Engineer: The target is a putative tagatose-6-phosphate ketose/aldose isomerase. The site spans several helices, nearby loops and the N-terminal tail.

The target's sequence is: MTDKDPLAKWATWREIHAQPDIWDVWGHRFSEGRIRSWIAGLGVNEVWFTGAGTSAYIGDILVAALEGQGGPRLRSIPSTDIVARPHAFLSADARPLVVSFGRSGNSAESLGVLDALDALAPNAPRLNITCNAKGALATRPAPGPQEVVLLPDATHDAGFAMTSSFSTMYLTALALFGPPCDLSERLRDLSDALRDTLTVYAGAVGDLPERAVFVGSGPLAFAAREAALKVMELSAGQIPALWDSTLGFRHGPKSFVRGDTAITVFLSSEPHAARYDADLVAELRSQFPKARVTTVGPGGDIAVPAPNGDAWAAPVLVAYAQIAAVKWSQALGLGVDDPFAGQGTLSRVVSGVKLYPVAK

The starting minibinder, 84 residues long, is: ERDHRYDPELMAWNRERLREHRERQEREGLSEDTLDDRIFKALIIDSLEAQAGDDEETRADRARYASLPTLEEQEAFLRELARR

Modelled complex:
């Protein structure tokens, strides 16, 4: 990516293009073995991935990606659910490992989860994964066991939308809770893959659509959820965006397709799922000849290899939506780094919201 | 033996990545001070704090590195820091 690119003026665009180098550097720097050993020593039966928005969607991808592996039960429990109904999840005898994802580490619901844990389950161990050394997730002490994984400062995205923060927090947790691997080699390979495909993505994104759809199987369904959120955020809600699982889409949500709809199918590397991907793609192209159907992944219109499976490929696939969302935001004449500027309806960090005390 | 302020193996890794970045840019006919150069500079600056913590000496090293305009000067400074 060069300085001649007219989109390089946007921090969000620069942060998307920083991901290859961030992943490579992180894979060499991060001592995942130490944290894996700490987790194993806790002896917990459950791990809860928590966060709001994109930070919640990380957990959804992880749970789907790691379905069926042994060890503690993995759950995705949004921080917003814990804050709203703390007694539904927490009690004095609750001992899950609670994993909090937070770019700033200062959002109201991030603080609210910590407050709920302090009040209701103080001995539950905590793992905070954050991009901000000065945020509460990085600095606040816990009454029980706690570890903090602080990501490179470059992941503390300045733009409204989480991009490099999303991918790096996700890959960190995948490394910690998935099967062991040579992380420096794995992230170098992913870095090379993303660097090779970002220019292809930029050239392949079509004109501003009326609406967008993202679908995928298993973990890629929840990668599609993150993809749809990027389009909604960066378009300031002007492009309606839907996500679903590949097979789920034809059970009603396909009714969303009208005229000029940009439909992205994230292709699975698993042969069984890939056959259903191909069937849906053929169906969509036949039934909606005016829709723009793009396949991204192994053997796709945009070929993206997944030699280590869908879980490791997911952030490379989501980057397509990150690129598309910036280009469409620009085409709408929006401030890409602050699409809600002058509206006052959304901010980069949800803060200053009243939190109610947790009794007992 | 004396401890290094910055891990010599990690600093050698940082220098090698900087060389690979320079080689890639040369193959593509790109000048220095591109967006990718700024990304590498920011990552190296972050690495220094991650290794040595947030104290006056580290802040000075980060500021010095940030001020260096060329990849050659940046590499030479990382080599100097690795000896400390």
């Amino acid at each position: 990516m060069t300085d001649k690119d007219p989109l390089a003026k946007w921090a969000t665009w620069r942060e998307i293009h920083a991901q290859p180098d961030i992943w490579d550097v992180w894979g060499h720097r991060f001592s995942e073995g130490r944290i894996r050993s700490w987790i194993a020593g806790l002896g917990v039966n459950e791990v809860w991935f928590t966060g709001a928005g994109t930070s919640a969607y990380i957990g959804d991808i992880l749970v789907a990606a790691l379905e069926g592996q042994g060890g503690p039960r993995l759950r995705s429990i949004p921080s917003t659910d814990i804050v709203a109904r703390p007694h539904a999840f927490l009690s004095a005898d609750a001992r899950p490992l609670v994993v909090s994802f937070g770019r700033s580490g200062n959002s109201a619901e991030s603080l609210g989860v910590l407050d709920a844990l302090d009040a209701l389950a103080p001995n539950a161990p905590r793992l905070n994964i954050t991009c901000n050394a000065k945020g509460a997730l990085a600095t606040r002490p816990a009454p029980g066991p706690q570890e903090v994984v602080l990501l490179p400062d470059a992941t503390h995205d300045a733009g409204f939308a989480m991009t490099s923060s999303f991918s790096t927090m996700y890959l960190t947790a995948l490394a910690l809770f998935g099967p062991p691997c040579d992380l420096s080699e794995r992230l170098r390979d992913l870095s090379d893959a993303l660097r090779d495909t970002l220019t292809v993505y930029a050239g392949a994104v079509g004109d501003l659509p009326e609406r967008a759809v993202f679908v995928g199987s298993g973990p890629l369904a929840f990668a599609a959820r993150e993809a749809a959120l990027k389009v909604m955020e960066l378009s300031a809600g002007q492009i309606p965006a839907l996500w679903d699982s590949t097979l789920g889409f034809r059970h009603g949500p396909k009714s969303f397709v009208r005229g000029d709809t940009a439909i992205t199918v994230f292709l699975s590397s698993e042969p069984h799922a890939a056959r259903y991907d191909a069937d849906l793609v053929a169906e969509l192209r036949s039934q909606f000849p005016k829709a723009r159907v793009t396949t991204v992944g192994p053997g796709g219109d945009i070929a993206v290899p997944a030699p280590n499976g869908d879980a490791w490929a997911a952030p490379v696939l989501v980057a397509y939506a990150q690129i598309a969302a910036v280009k469409w935001s620009q085409a709408l004449g929006l401030g890409v780094d602050d699409p809600f500027a002058g509206q006052g309806t959304l901010s980069r960090v949800v803060s200053g919201v009243k939190l109610y005390p947790v009794a007992k | 033996e004396r401890d290094h302020r910055y891990d010599p193996e990690l600093m050698a890794w940082n220098r090698e990545r900087l060389r690979e970045h320079r080689e890639r840019q040369e193959r593509e006919g790109l000048s220095e001070d591109t967006l990718d150069d700024r990304i590498f500079k920011a990552l190296i600056i972050d690495s220094l704090e991650a290794q040595a913590g947030d104290d006056e000496e580290t802040r000075a090293d980060r500021a010095r590195y940030a001020s260096l305009p060329t990849l050659e000067e940046q590499e030479a400074f990382l080599r100097e820091l690795a000896r400390r």

Analyst: Its first two helices form the interface. All the structures and binding effects here come from computation, with nothing measured.

Engineer: In the binder's first helix, W13 rests against target H28. Would W13F tighten or loosen the grip?

Analyst: Tighten it, by prediction, so this design becomes the running best. F13 keeps H28 and adds target D24 and V25, though binder A50 eases off target R29. The smaller ring may fit closer to the target helix.

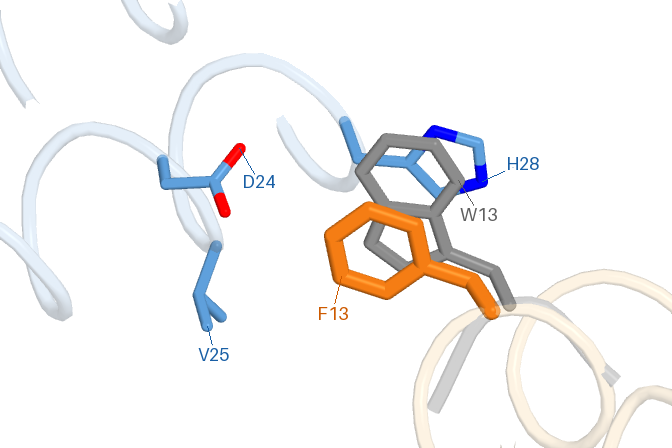
W13F beside target D24, V25 and H28, with the old side chain gray, the new one orange and target residues blue. Only one of the repeated predictions is pictured each time, with dashes for its possible hydrogen bonds; the discussion ignores those that don't recur across predictions.

Engineer: In the second helix, R38 forms a salt bridge with target D3 in the starting design but now only grazes it. Does R38L weaken or strengthen the association?

Analyst: Weakens it greatly, as modelled, and no reliable bound arrangement emerges. A positive charge near D3 may matter even when direct contact is slight.

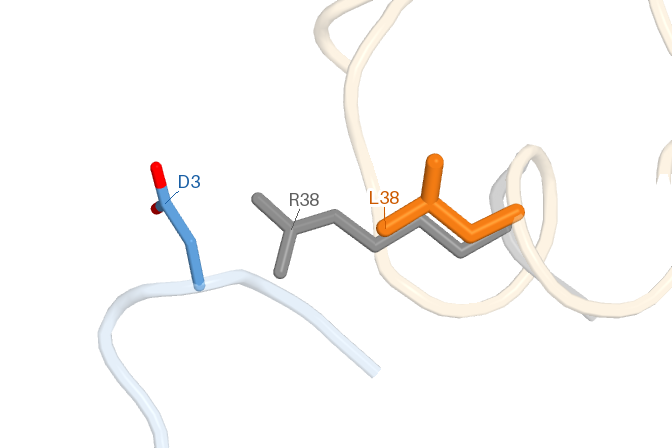
R38L with target D3.

Engineer: Further along, D46 pairs with target R29 and lies against the similarly charged D153. Does D46F reduce affinity?

Analyst: Yes, predicted affinity falls sharply, and the binder's placement becomes uncertain. Losing the salt bridge probably costs more than relieving the repulsion gains.

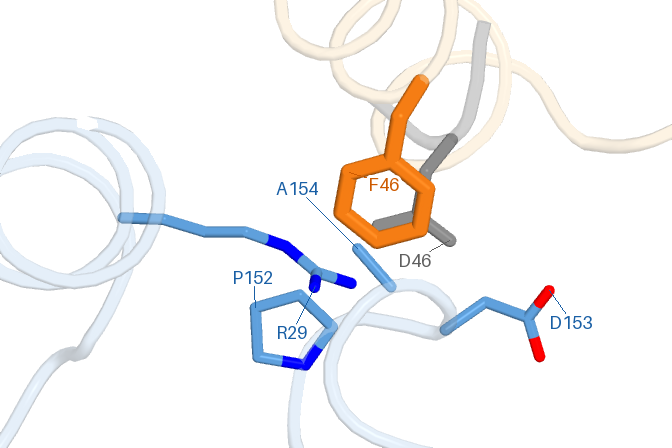
D46F with target R29, P152, D153 and A154.

Engineer: A turn later, binder A50 just brushes target R29. Would A50K tighten or loosen the grip?

Analyst: Loosen it, the prediction says. K50 meets R29 and forms a salt bridge with target D153, but binder E49 also ends up near that acid. Bringing like charges together may outweigh the new pairing.

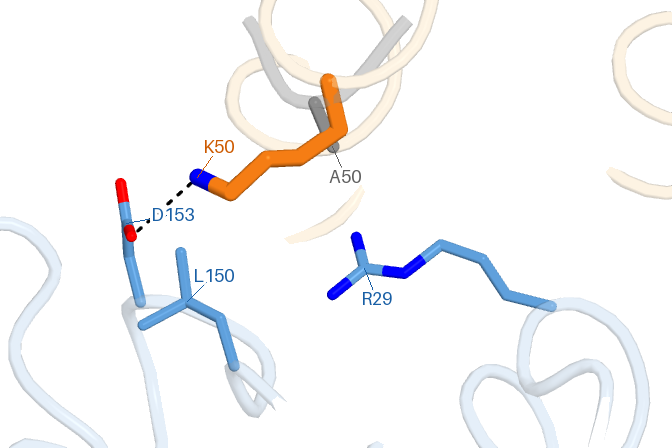
A50K with target R29, L150 and D153.

Engineer: Back to binder D46, which bridges to target R29 and touches D153. Does D46M weaken or strengthen the association?

Analyst: It is predicted to weaken it severely, with no dependable pose. A flexible nonpolar chain fails as the rigid ring does, suggesting that the negative charge is what counts.

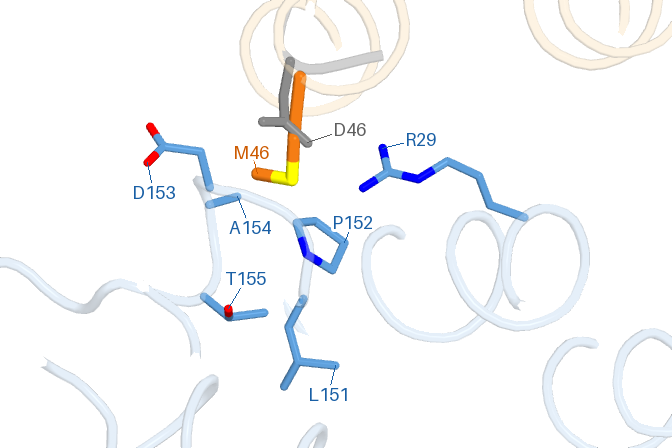
D46M laid onto the earlier design's pose, with target R29, P152, D153 and A154.

Engineer: E9, in the binder's first helix, hardly reaches target H28. Does E9D reduce affinity?

Analyst: No, computed affinity stays about level, so the running best still carries only W13F. D9 is just as marginal to H28, although binder D36 now touches target M1. Shortening a peripheral acid probably changes little.

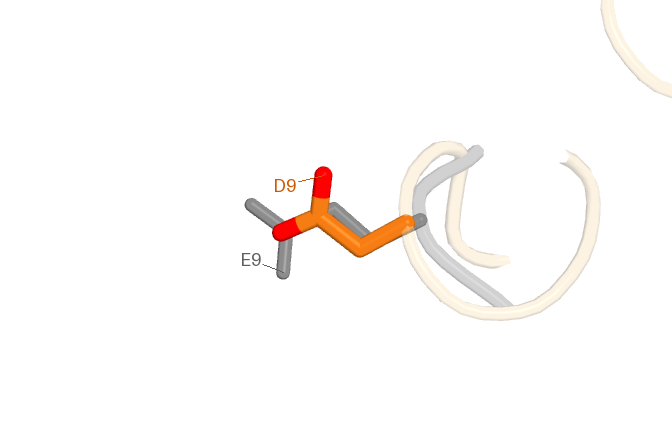
E9D, with no target residue close enough to be drawn.

Engineer: L35, early in the second helix, leans on target R14. Would L35I tighten or loosen the grip?

Analyst: Tighten it considerably in the prediction, and the swap joins W13F in the running best. I35 keeps R14, adds target M1, T2, D3 and A8, and makes a backbone-to-backbone hydrogen bond with M1. Binder D36 and A50 gain contact with target M1 and R29 respectively, while binder I39 leaves target H17. Isoleucine branches nearer the backbone, a shape that may help the target's tail settle around it.

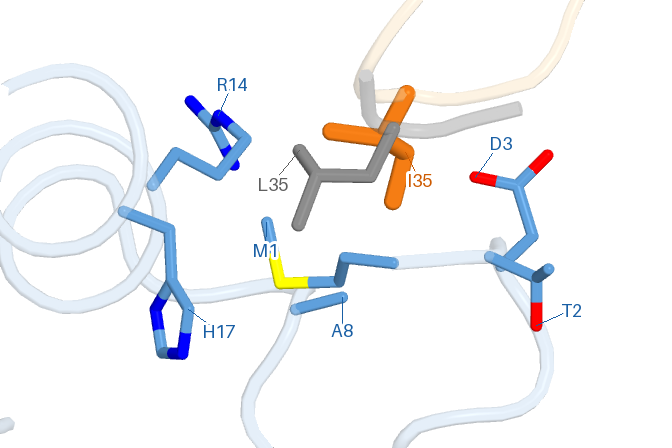
L35I with target M1, T2, D3, A8, R14 and H17.

Engineer: Next door, D36 touches target M1 and hydrogen-bonds to its backbone. Does D36V weaken or strengthen the association?

Analyst: Weakens it by a wide margin, as computed. V36 only skims target M1 and D21. Binder I35 loses target T2 and trades its backbone bond with M1 for one with D3. Valine's side chain cannot hydrogen-bond, which likely leaves the tail less secure.

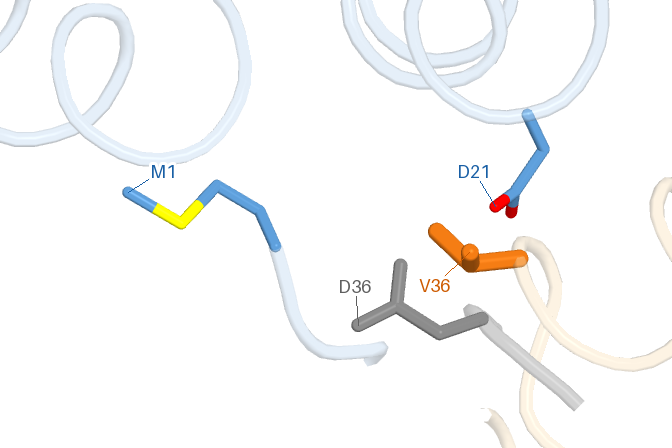
D36V with target M1 and D21.

Engineer: Binder I35 nestles among target M1, T2, D3, A8 and R14. Does I35D reduce affinity?

Analyst: Yes, a large drop is predicted, and the binder has no convincing placement. Aspartate removes nonpolar surface and presumably puts a negative charge near target D3.

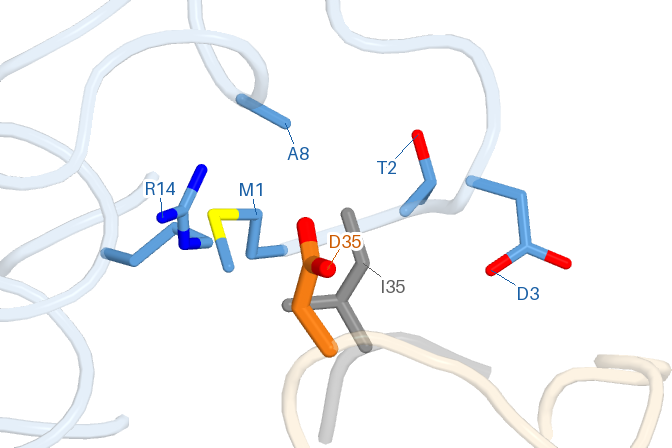
I35D with target M1, T2, D3, A8 and R14.

Engineer: Midway along the second helix, L43 sits against target D21 and I22. Would L43W tighten or loosen the grip?

Analyst: The modelled grip is far looser. The pose is too uncertain to read contacts from, but tryptophan may be too bulky for this spot.

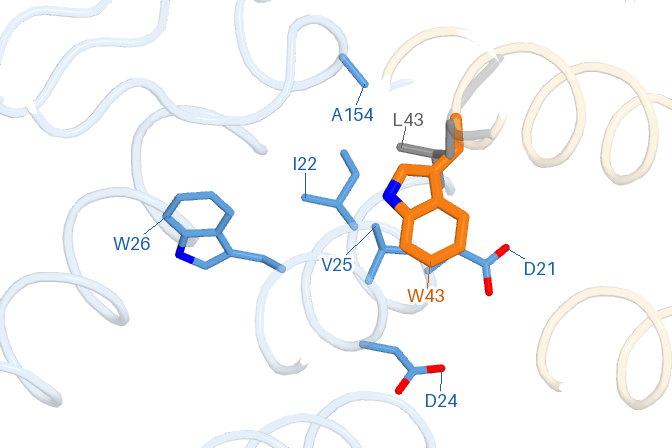
L43W laid onto the earlier design's pose, with target D21, I22, D24, V25, W26 and A154.

Engineer: Does L43A, trimming that same leucine beside target D21 and I22, weaken or strengthen the association?

Analyst: It is expected to weaken it greatly, again without a trustworthy pose. Alanine probably leaves a gap, so the position seems to need a particular size.

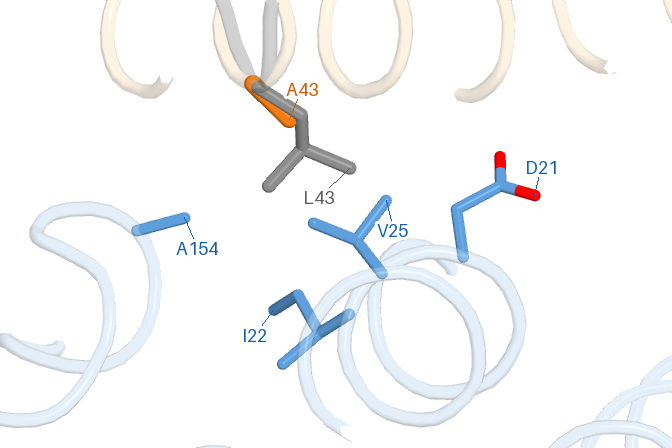
L43A laid onto the earlier design's pose, with target D21, I22, V25 and A154.

Engineer: N14, in the first helix, has no consistent contact with the target. Does N14F reduce affinity?

Analyst: No, it raises predicted affinity substantially, and the running best takes on this swap too. F14 reaches target V25, as does binder F40, while binder A50 loses target R29. The rings plausibly form a hydrophobic cluster over V25, drawing on both binder helices.

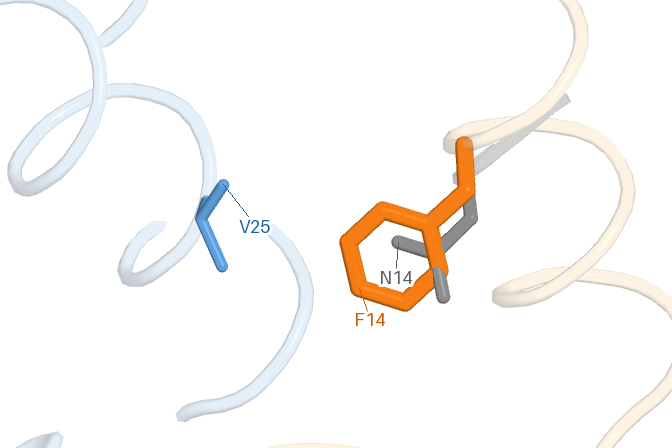
N14F with target V25.

Engineer: Binder L43 now contacts target D21, I22 and V25. Would L43V tighten or loosen the grip?

Analyst: Loosen it a great deal, by prediction. V43 retains only V25. Binder F40 loses V25, binder L10 shifts from target H28 to R29, and binder D46 sits near target D153's like charge. Binder I39 does gain target R14, but valine seems too short to fill leucine's place, unsettling the wider interface.

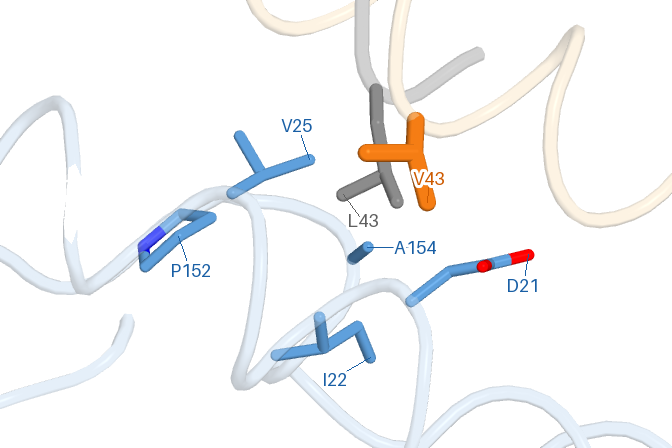
L43V with target D21, I22, V25, P152 and A154.

Engineer: Which design comes out best overall?

Analyst: W13F+N14F+L35I, which is predicted to bind far better than the start and has a confidently modelled interface.

Its sequence is: ERDHRYDPELMAFFRERLREHRERQEREGLSEDTIDDRIFKALIIDSLEAQAGDDEETRADRARYASLPTLEEQEAFLRELARR

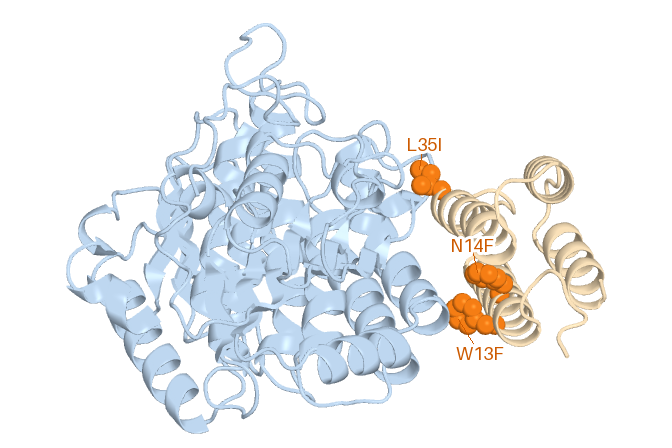
The whole final complex, with the target pale blue, the binder pale orange and the side chains of W13F+N14F+L35I as orange spheres.

Engineer: What does this target want from a binder?

Analyst: The predictions favor a closely fitted nonpolar center. That means phenylalanine at binder position 13 against target D24, V25 and H28, phenylalanines at 14 and 40 over V25, and leucine at 43 across D21, I22 and V25. At the target's tail, they favor isoleucine at binder position 35 beside a hydrogen-bonding aspartate at 36.

Around that center, they favor complementary charges: binder R38 with target D3, and binder D46 with target R29. Binder R17 and E20 also pair with target D24 and R188 respectively, though no swap tests them or F40.

They argue against nonpolar replacements at binder positions 36, 38 and 46, an acid at 35, lysine at 50, and a much larger or a smaller side chain at 43.